# Recognizing a mixed polar and nonpolar surface on UDP-2,3-diacylglucosamine hydrolase

A protein surface that mixes hydrocarbon with acids, amides and exposed backbone makes competing demands on a binder. Covering the nonpolar groups releases water favorably, but covering a polar group is costly unless it finds a new partner. This was the problem posed by a site on UDP-2,3-diacylglucosamine hydrolase from Gammaproteobacteria, where strands, loops and helices met and the binder was a helical miniprotein of 92 residues. All structures and effects on binding described here were a computational model's estimates, and none was measured.

Target sequence: MGFTYFIADLHLSEQRPEITALFLHFLAHDARDADALYILGDLFEIWLGDDIDSALTNDVATAIKALADSGVPCYYIHGNRDFMIGQQYSSKANMIILPEKHCVDLYGETVLLLHGDTLCTEDEAYQNYRRWVYKPWLRWLFLAMPKFIRGHIGNKIRSNSKAQSKQKQQYRKQIMDVYQPEVEQELLHFQVDTMIHGHTHRPNVHRFTLDGQAKTRIVLGDWYEQGSMLVVSAESKQLIEQPFLAT

Starting binder: SPMTDRQRFFALLRRHPELAEANFDLRKSVVENGISLSAPDLLRRFIALFRAARRGEGGSAEDDMRAVLGSNPEARAAFERFRRALRAALAQ

Here is the predicted structure of the unmutated complex.
């Protein structure tokens, strides 16, 4: 009996090696029996370009590639923290970048996949920010900067995150939730009954009715305090947690 | 103990970088061209193609893949490159 893994919001960084350790373990063990792995964004805390290497990004690419080469196809949707990931990194990891909203057949059901940030339409400041930074020419201009400038920006962001780790955890729990009418509009537009997304850090299975039809919205958890994944089979869709490795 | 066809297919990809590249390009082309084909179904079709090619058979697995890809020229070209790379890898 086959199953598929869905994860998001790992926010991998050098400051939290225990998250990386659990992820590498998951790729080497739990994920090897799956039919596929889907990463619905924010795999990394920050991404400054495919041309900036680190031990972290190389170890992760090697591990994802090893999983994919063992027979488990790997897919990725951009998140708001790592939308700069491009074809050089995805090819290195042997994972396929999906469109930001993608329908997939899961054991006979068509399901909508997305990161989830576009569902938070009442956060007007974020949606305006997103509209600008996702413009291809702005992304191109940022990536045209010398690596050392982009690296300096990244180091500054990382040092601020370390100093505010507890405050950042509280902020993540205060991330604006989805706007339900936008959720319903996406389900109607894509003609599906189920969506899977992350971003909001509010893992749950939401069931509701739209125009007399049962709908389901599944929210993936983050990895800040534990591993979190959705397991989908022909028989069930279950959110599960995995503690960090001992030590 | 004998390897499964899935294990044999992925072992072949690891030994033949040109085949692995053609496989990746075909998977990417399916996504980029909006072809409605799930990851499990695509994998099942790769295993069927591998099995048929290993036996020296043509025909139904290749025709089934062409039918699913439709008339999309980029996806069809990626498939034919994969098919030729697969046959070349098995001939070695």
């Amino acid at each position: 009996m086959g199953f598929t893994y869905f994860i998001a919001d790992l926010h991998l960084s050098e400051q939290r090696p225990e998250i990386t350790a659990l992820f590498l373990h998951f790729l080497a063990h739990d994920a090897r029996d799956a039919d596929a792995l889907y990463i619905l964004g924010d795999l990394f805390e920050i991404w400054l370009g495919d041309d900036i290497d680190s031990a972290l990004t190389n170890d992760v690419a090697t591990a994802i590639k090893a999983l994919a080469d063992s027979g488990v196809p790997c897919y990725y949707i951009h998140g708001n923290r790592d939308f700069m990931i491009g074809q050089q990194y995805s090819s290195k990891a042997n994972m396929i970048i999906l469109p930001e909203k993608h329908c997939v057949d899961l054991y006979g059901e068509t399901v909508l996949l997305l990161h989830g940030d576009t569902l938070c339409t009442e956060d007007e400041a974020y949606q305006n920010y997103r509209r600008w930074v996702y413009k291809p020419w702005l992304r191109w201009l940022f990536l045209a900067m010398p690596k050392f400038i982009r690296g300096h920006i990244g180091n500054k962001i990382r040092s601020n995150s370390k100093a505010q780790s507890k405050q950042k955890q509280q902020y993540r729990k205060q991330i604006m939730d989805v706007y339900q009418p936008e959720v319903e509009q996406e389900l109607l537009h894509f003609q599906v009954d189920t969506m899977i997304h992350g971003h909001t850090h509010r893992p749950n299975v939401h069931r509701f009715t739209l125009d007399g039809q049962a709908k389901t919205r599944i929210v993936l958890g983050d990895w800040y305090e534990q591993g979190s994944m959705l397991v989908v089979s022909a028989e069930s869709k279950q959110l599960i947690e995995q503690p960090f490795l001992a030590t | 103990s004998p390897m499964t066809d899935r294990q044999r297919f992925f072992a072949l990809l690891r030994r033949h970088p040109e085949l692995a590249e053609a496989n990746f390009d075909l998977r990417k082309s399916v996504v980029e061209n909006g072809i409605s084909l799930s990851a499990p179904d695509l994998l099942r079709r790769f295993i069927a193609l591998f099995r048929a090619a290993r036996r020296g058979e043509g025909g139904s697995a290749e025709d089934d893949m062409r039918a699913v890809l439709g008339s999309n020229p980029e996806a069809r070209a990626a498939f034919e490159r994969f098919r030729r790379a697969l046959r070349a890898a098995l001939a070695q």

In the starting model, binder helix 1 hydrogen-bonded through Arg6 and Arg14 to the backbone of target Gly71 and Asp69, respectively, while Phe10 lay against both. On binder helix 2, Phe24, Arg27 and Val31 gathered around target Ile96, and Arg27 also hydrogen-bonded to Asn94. Binder Ser38, in a loop, touched target Asp105, and Ala39 in helix 3 met target Tyr75. Each design was made from the best one so far, called the baseline, and compared with it.

## Helix 1 and the entrance to helix 3

The first design combined R6N with S38K and underperformed in silico. Binder Arg6 had reached the backbone of target Gly71, and Ser38 had rested on target Asp105, but the variant could not be placed reliably on the target. Asparagine may have been too short to keep the hydrogen bond, and a lysine introduced near an aspartate did not rescue the design. The two effects could not be separated, and neither replacement was kept.

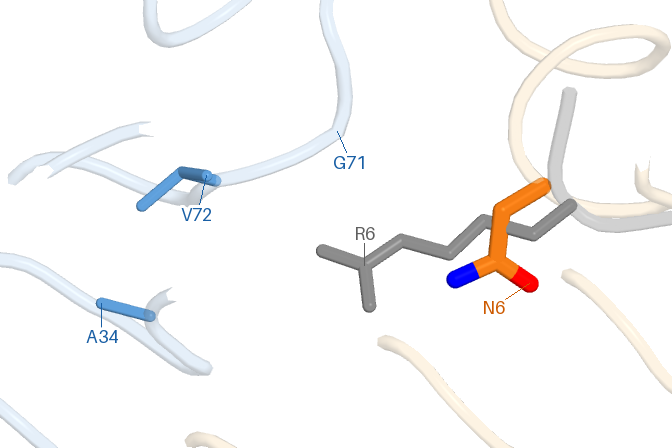
R6N beside target Ala34, Gly71 and Val72, with the old side chain in gray, the new one in orange and target residues in blue. Only one of the repeated predictions is pictured each time, with dashes for its possible hydrogen bonds; the text follows the consensus of the predictions, so the two can differ.

A39P, in binder helix 3, was a predicted gain and entered the baseline. Alanine had touched target Tyr75, whereas proline touched Val104 as well. Proline fits well at the start of a helix, where its missing amide hydrogen costs little, and its ring probably supplied extra nonpolar surface while stiffening the backbone.

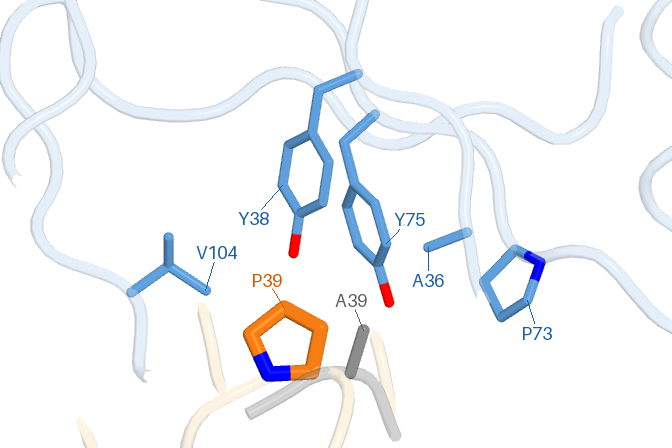
A39P with target Ala36, Tyr38, Pro73, Tyr75 and Val104.

## Helices 1 and 2

K28T, in helix 2, was expected to reduce affinity sharply and was discarded. Binder Lys28 had donated a hydrogen bond to target Gln87, and with threonine the model found no dependable binding arrangement. A short, branched side chain presumably could not span the same distance, and threonine also favors a helix less than lysine does.

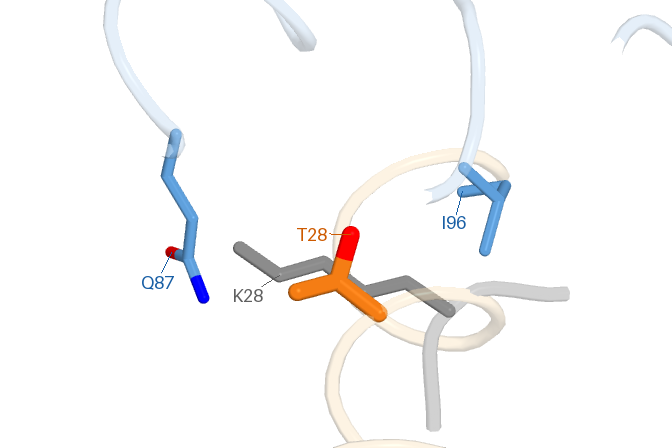
K28T near target Gln87 and Ile96.

F10L, in helix 1, gave a large predicted gain and was carried forward. In the baseline, binder Phe10 had lain on target Ser70 and Gly71. Leucine touched only Gly71, and the binder shifted on the target. Binder Lys28 now packed against target Ile96, Pro39 against Ala36, and Pro40 against Asp35. In exchange, binder Arg6 lost its hydrogen bond to the Gly71 backbone, Arg14 left target Asp69, and Arg27 left Ile96. The smaller side chain seems to have let the whole binder settle differently, so the benefit probably arose largely away from the replacement itself.

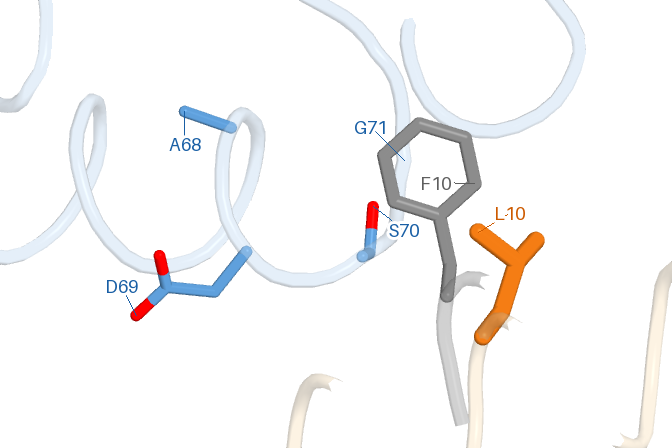
F10L against target Ala68, Asp69, Ser70 and Gly71.

Pairing L10F with V31A was predicted to be very harmful, and the baseline stood. Binder Leu10 had contacted target Gly71, while Val31 had nestled among target Tyr75, Ile96 and Leu98. The variant had no convincing placement. Restoring phenylalanine undid the previous gain, and alanine would have filled less of a nonpolar patch, although the cost of V31A alone remained unknown.

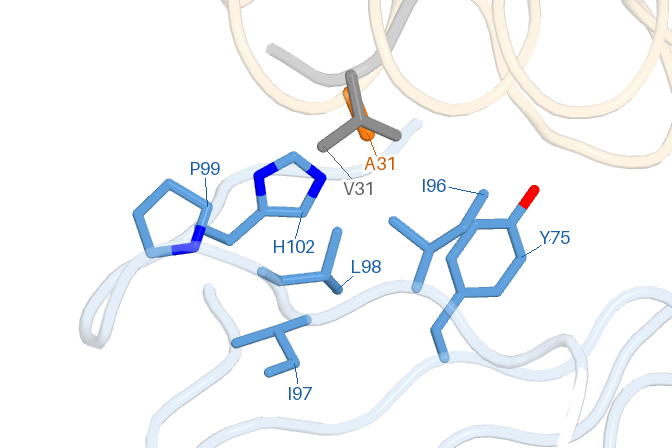
V31A among target Tyr75, Ile96, Ile97, Leu98, Pro99 and His102.

The K28E design also fell far below the baseline in silico and was dropped. Binder Lys28 had been both hydrogen-bonding to target Gln87 and lying against Ile96, whereas glutamate left the complex poorly defined. Glutamate suits helices, so the likelier causes were its shorter hydrocarbon stretch and its negative charge, brought toward a target site already rich in aspartates.

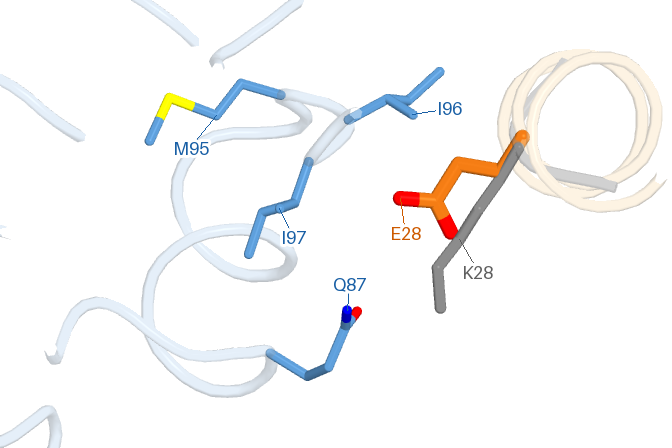
K28E, laid onto the earlier design's pose, with target Gln87, Met95, Ile96 and Ile97.

## Helix 2 and the turn into helix 3

Together, R27F and S38G outperformed the baseline in silico, and both were retained. Binder Arg27 had by now come to rest on target Pro73, and phenylalanine kept that contact. In the loop, binder Ser38 had only grazed target Asp105, and glycine brushed Val104 and Asp105 just as lightly. Elsewhere, binder Arg6 formed a salt bridge with target Asp35, Pro39 gained Tyr38, and Pro40 gained Leu106, while Phe24 lost touch with Met95. An aromatic face is a good partner for a proline ring, and glycine may have eased the turn into helix 3, but neither replacement could be credited alone.

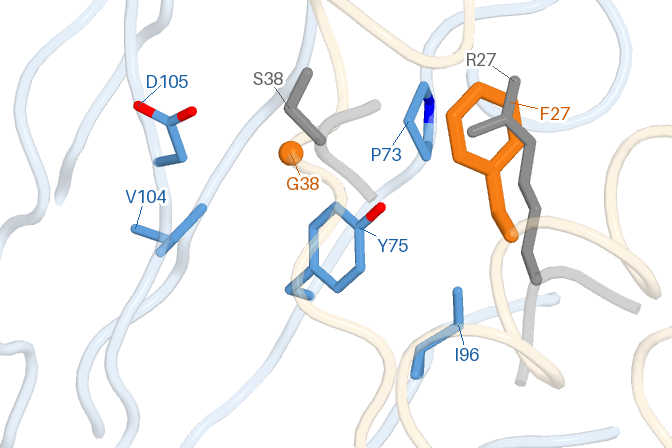
R27F and S38G with target Pro73, Tyr75, Ile96, Val104 and Asp105.

F24L with P40R produced a large predicted loss and was not adopted. Binder Phe24 had covered target Asn94 and Ile96, but leucine reached only Asn94. Binder Pro40 had packed on target Asp35, Leu106 and Tyr107. Arginine kept Tyr107 and made a salt bridge with Asp35, but gave up Leu106, and the binder moved. An exposed ion pair competes with water, and this one apparently did not make up for the packing lost at the two positions.

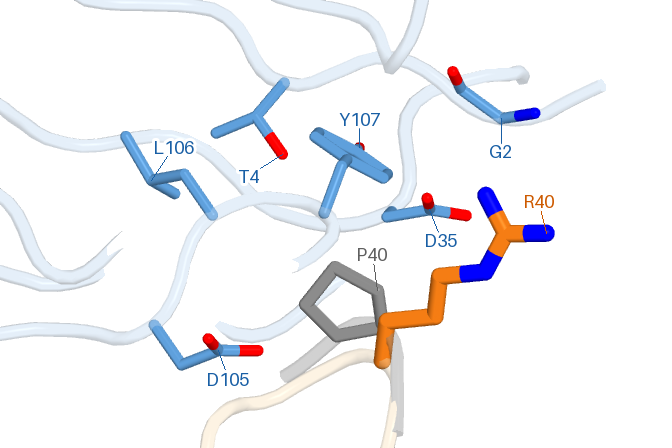
P40R with target Gly2, Thr4, Asp35, Asp105, Leu106 and Tyr107.

## Along helix 2

V30I added a single methylene group and was predicted to be strongly harmful, so valine stayed. Binder Val30 had made no consistent contact with the target, yet the isoleucine variant could not be positioned with confidence. The contacts did not explain this result.

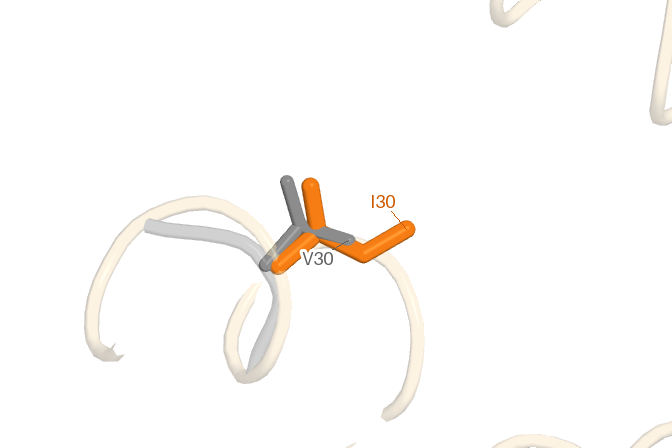
V30I, laid onto the earlier design's pose, with no target residue close enough to be drawn.

K28L underperformed by a wide margin in silico and was set aside. In this baseline, binder Lys28 packed on target Ile96 without the earlier hydrogen bond to Gln87. Leucine is a natural partner for isoleucine and a good helix former, yet no reliable complex emerged. Nonpolar character alone was evidently not enough at this position.

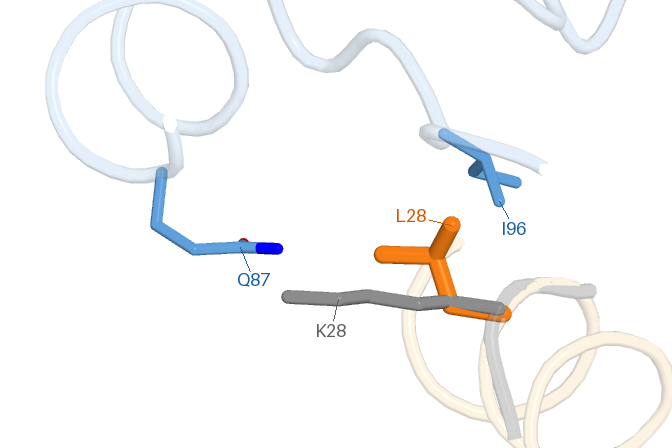
K28L, laid onto the earlier design's pose, near target Gln87 and Ile96.

F24W was expected to reduce affinity greatly and was not kept. Binder Phe24 had fitted against target Asn94 and Ile96, while tryptophan left the binding arrangement uncertain. The fused rings of its indole were probably too large for the space available.

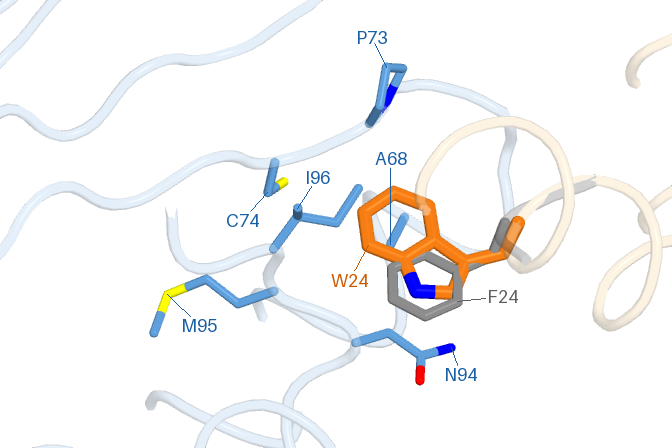
F24W, laid onto the earlier design's pose, among target Ala68, Pro73, Cys74, Asn94, Met95 and Ile96.

With K28V came another large predicted loss, and lysine remained. The contact between binder Lys28 and target Ile96 again gave way to an ill-defined complex. Threonine, glutamate, leucine and valine are all shorter than lysine and lack its positive charge. The position therefore appeared to need a long, flexible chain, a cationic tip, or both.

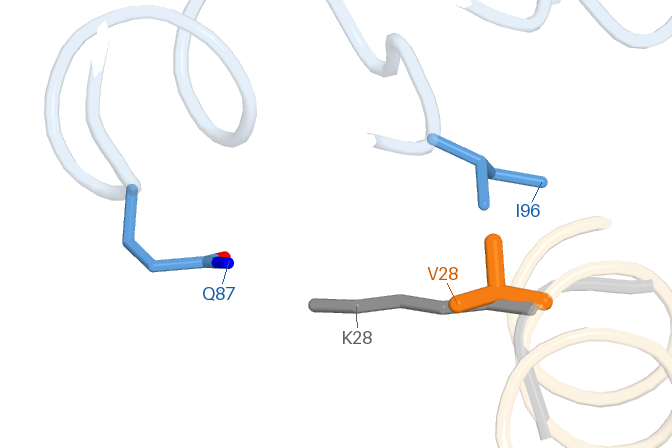
K28V, laid onto the earlier design's pose, beside target Gln87 and Ile96.

## Contacts with target Tyr75, Pro73 and Ile96

P39I fared far worse than the baseline in silico and was rejected. Binder Pro39 had sat against target Ala36, Tyr38 and Tyr75, but the isoleucine variant found no secure position. Since proline had also outperformed the smaller alanine, its compact ring and constrained backbone probably mattered more than nonpolar bulk.

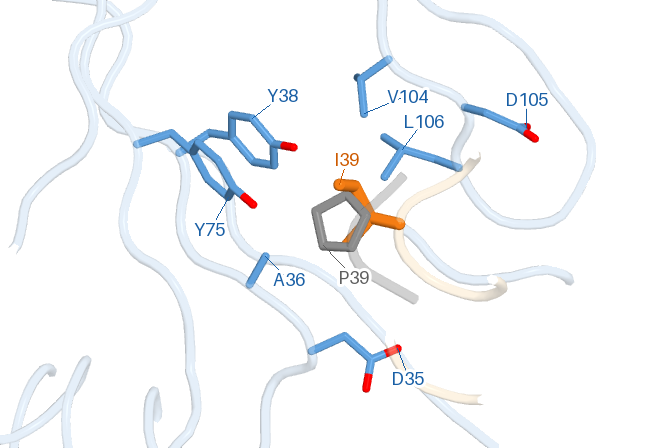
P39I, laid onto the earlier design's pose, with target Asp35, Ala36, Tyr38, Tyr75, Val104, Asp105 and Leu106.

F27M was predicted to be markedly harmful, leaving phenylalanine in place. Binder Phe27 had packed on target Pro73, and with methionine the model could not settle on a complex. Both side chains are nonpolar, which suggested that a flat, rigid ring suited the proline better than a flexible chain did.

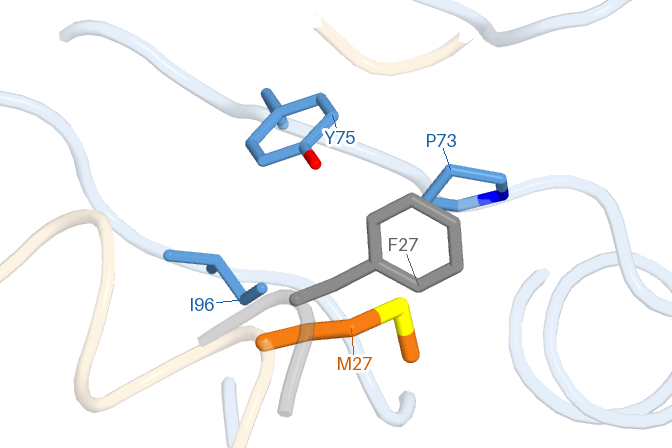
F27M near target Pro73, Tyr75 and Ile96.

F24H was predicted to be helpful and became part of the baseline. Binder His24 packed on target Asn94 and Ile96 just as phenylalanine had, so the contacts alone did not account for the gain. A smaller, more polar ring may have suited the boundary between an amide and a hydrocarbon, although no new hydrogen bond was seen. That reading also fitted the loss with the bulkier tryptophan and the failure of leucine, in its paired design, to reach Ile96.

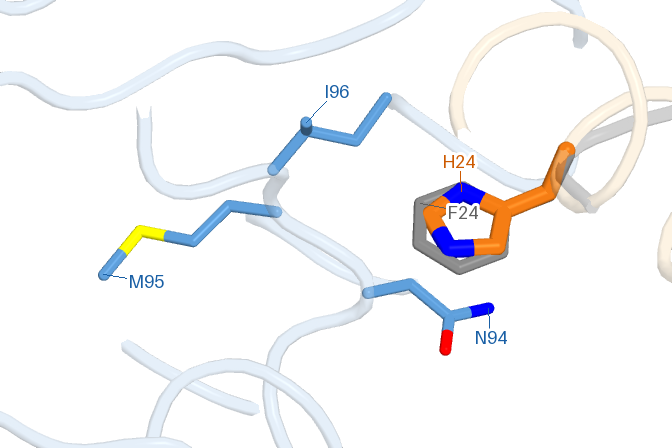
F24H against target Asn94, Met95 and Ile96.

## What the target wants from a binder

The best design carried F10L, F24H, R27F, S38G and A39P. It far outperformed the starting binder in silico, and its interface was predicted with confidence.

Final binder: SPMTDRQRFLALLRRHPELAEANHDLFKSVVENGISLGPPDLLRRFIALFRAARRGEGGSAEDDMRAVLGSNPEARAAFERFRRALRAALAQ

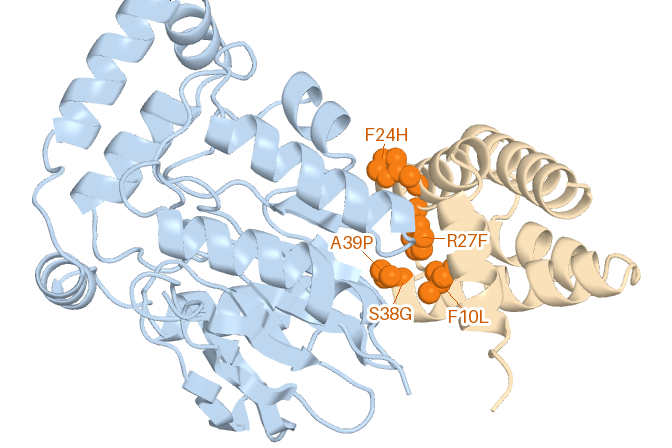
The whole final complex, with the target in pale blue, the binder in pale orange and side chains that differ from the start as orange spheres.

The predictions favored an interface built mainly on closely fitted packing. On binder helix 2, they favored a small aromatic ring at position 24 against target Asn94 and Ile96, phenylalanine at 27 on Pro73, and lysine at 28 along Ile96. Binder Val31 covered target Tyr75, Ile96 and Leu98. At the start of helix 3, they favored proline at 39 against target Ala36, Tyr38 and Tyr75, with binder Pro40 lying on Asp35, Leu106 and Tyr107. On helix 1, leucine was preferred to phenylalanine at position 10 beside target Gly71, and binder Arg6 paired with target Asp35. The evidence for Arg6, Val31, Gly38 and Pro40 was less direct, because those binder positions were changed only in pairs.

The predictions argued against extra bulk at binder positions 10 and 24, a flexible chain in place of the ring at 27, shorter neutral or acidic residues at 28, and isoleucine at 30 or 39. They also cautioned against giving up established packing in a design that gained a salt bridge.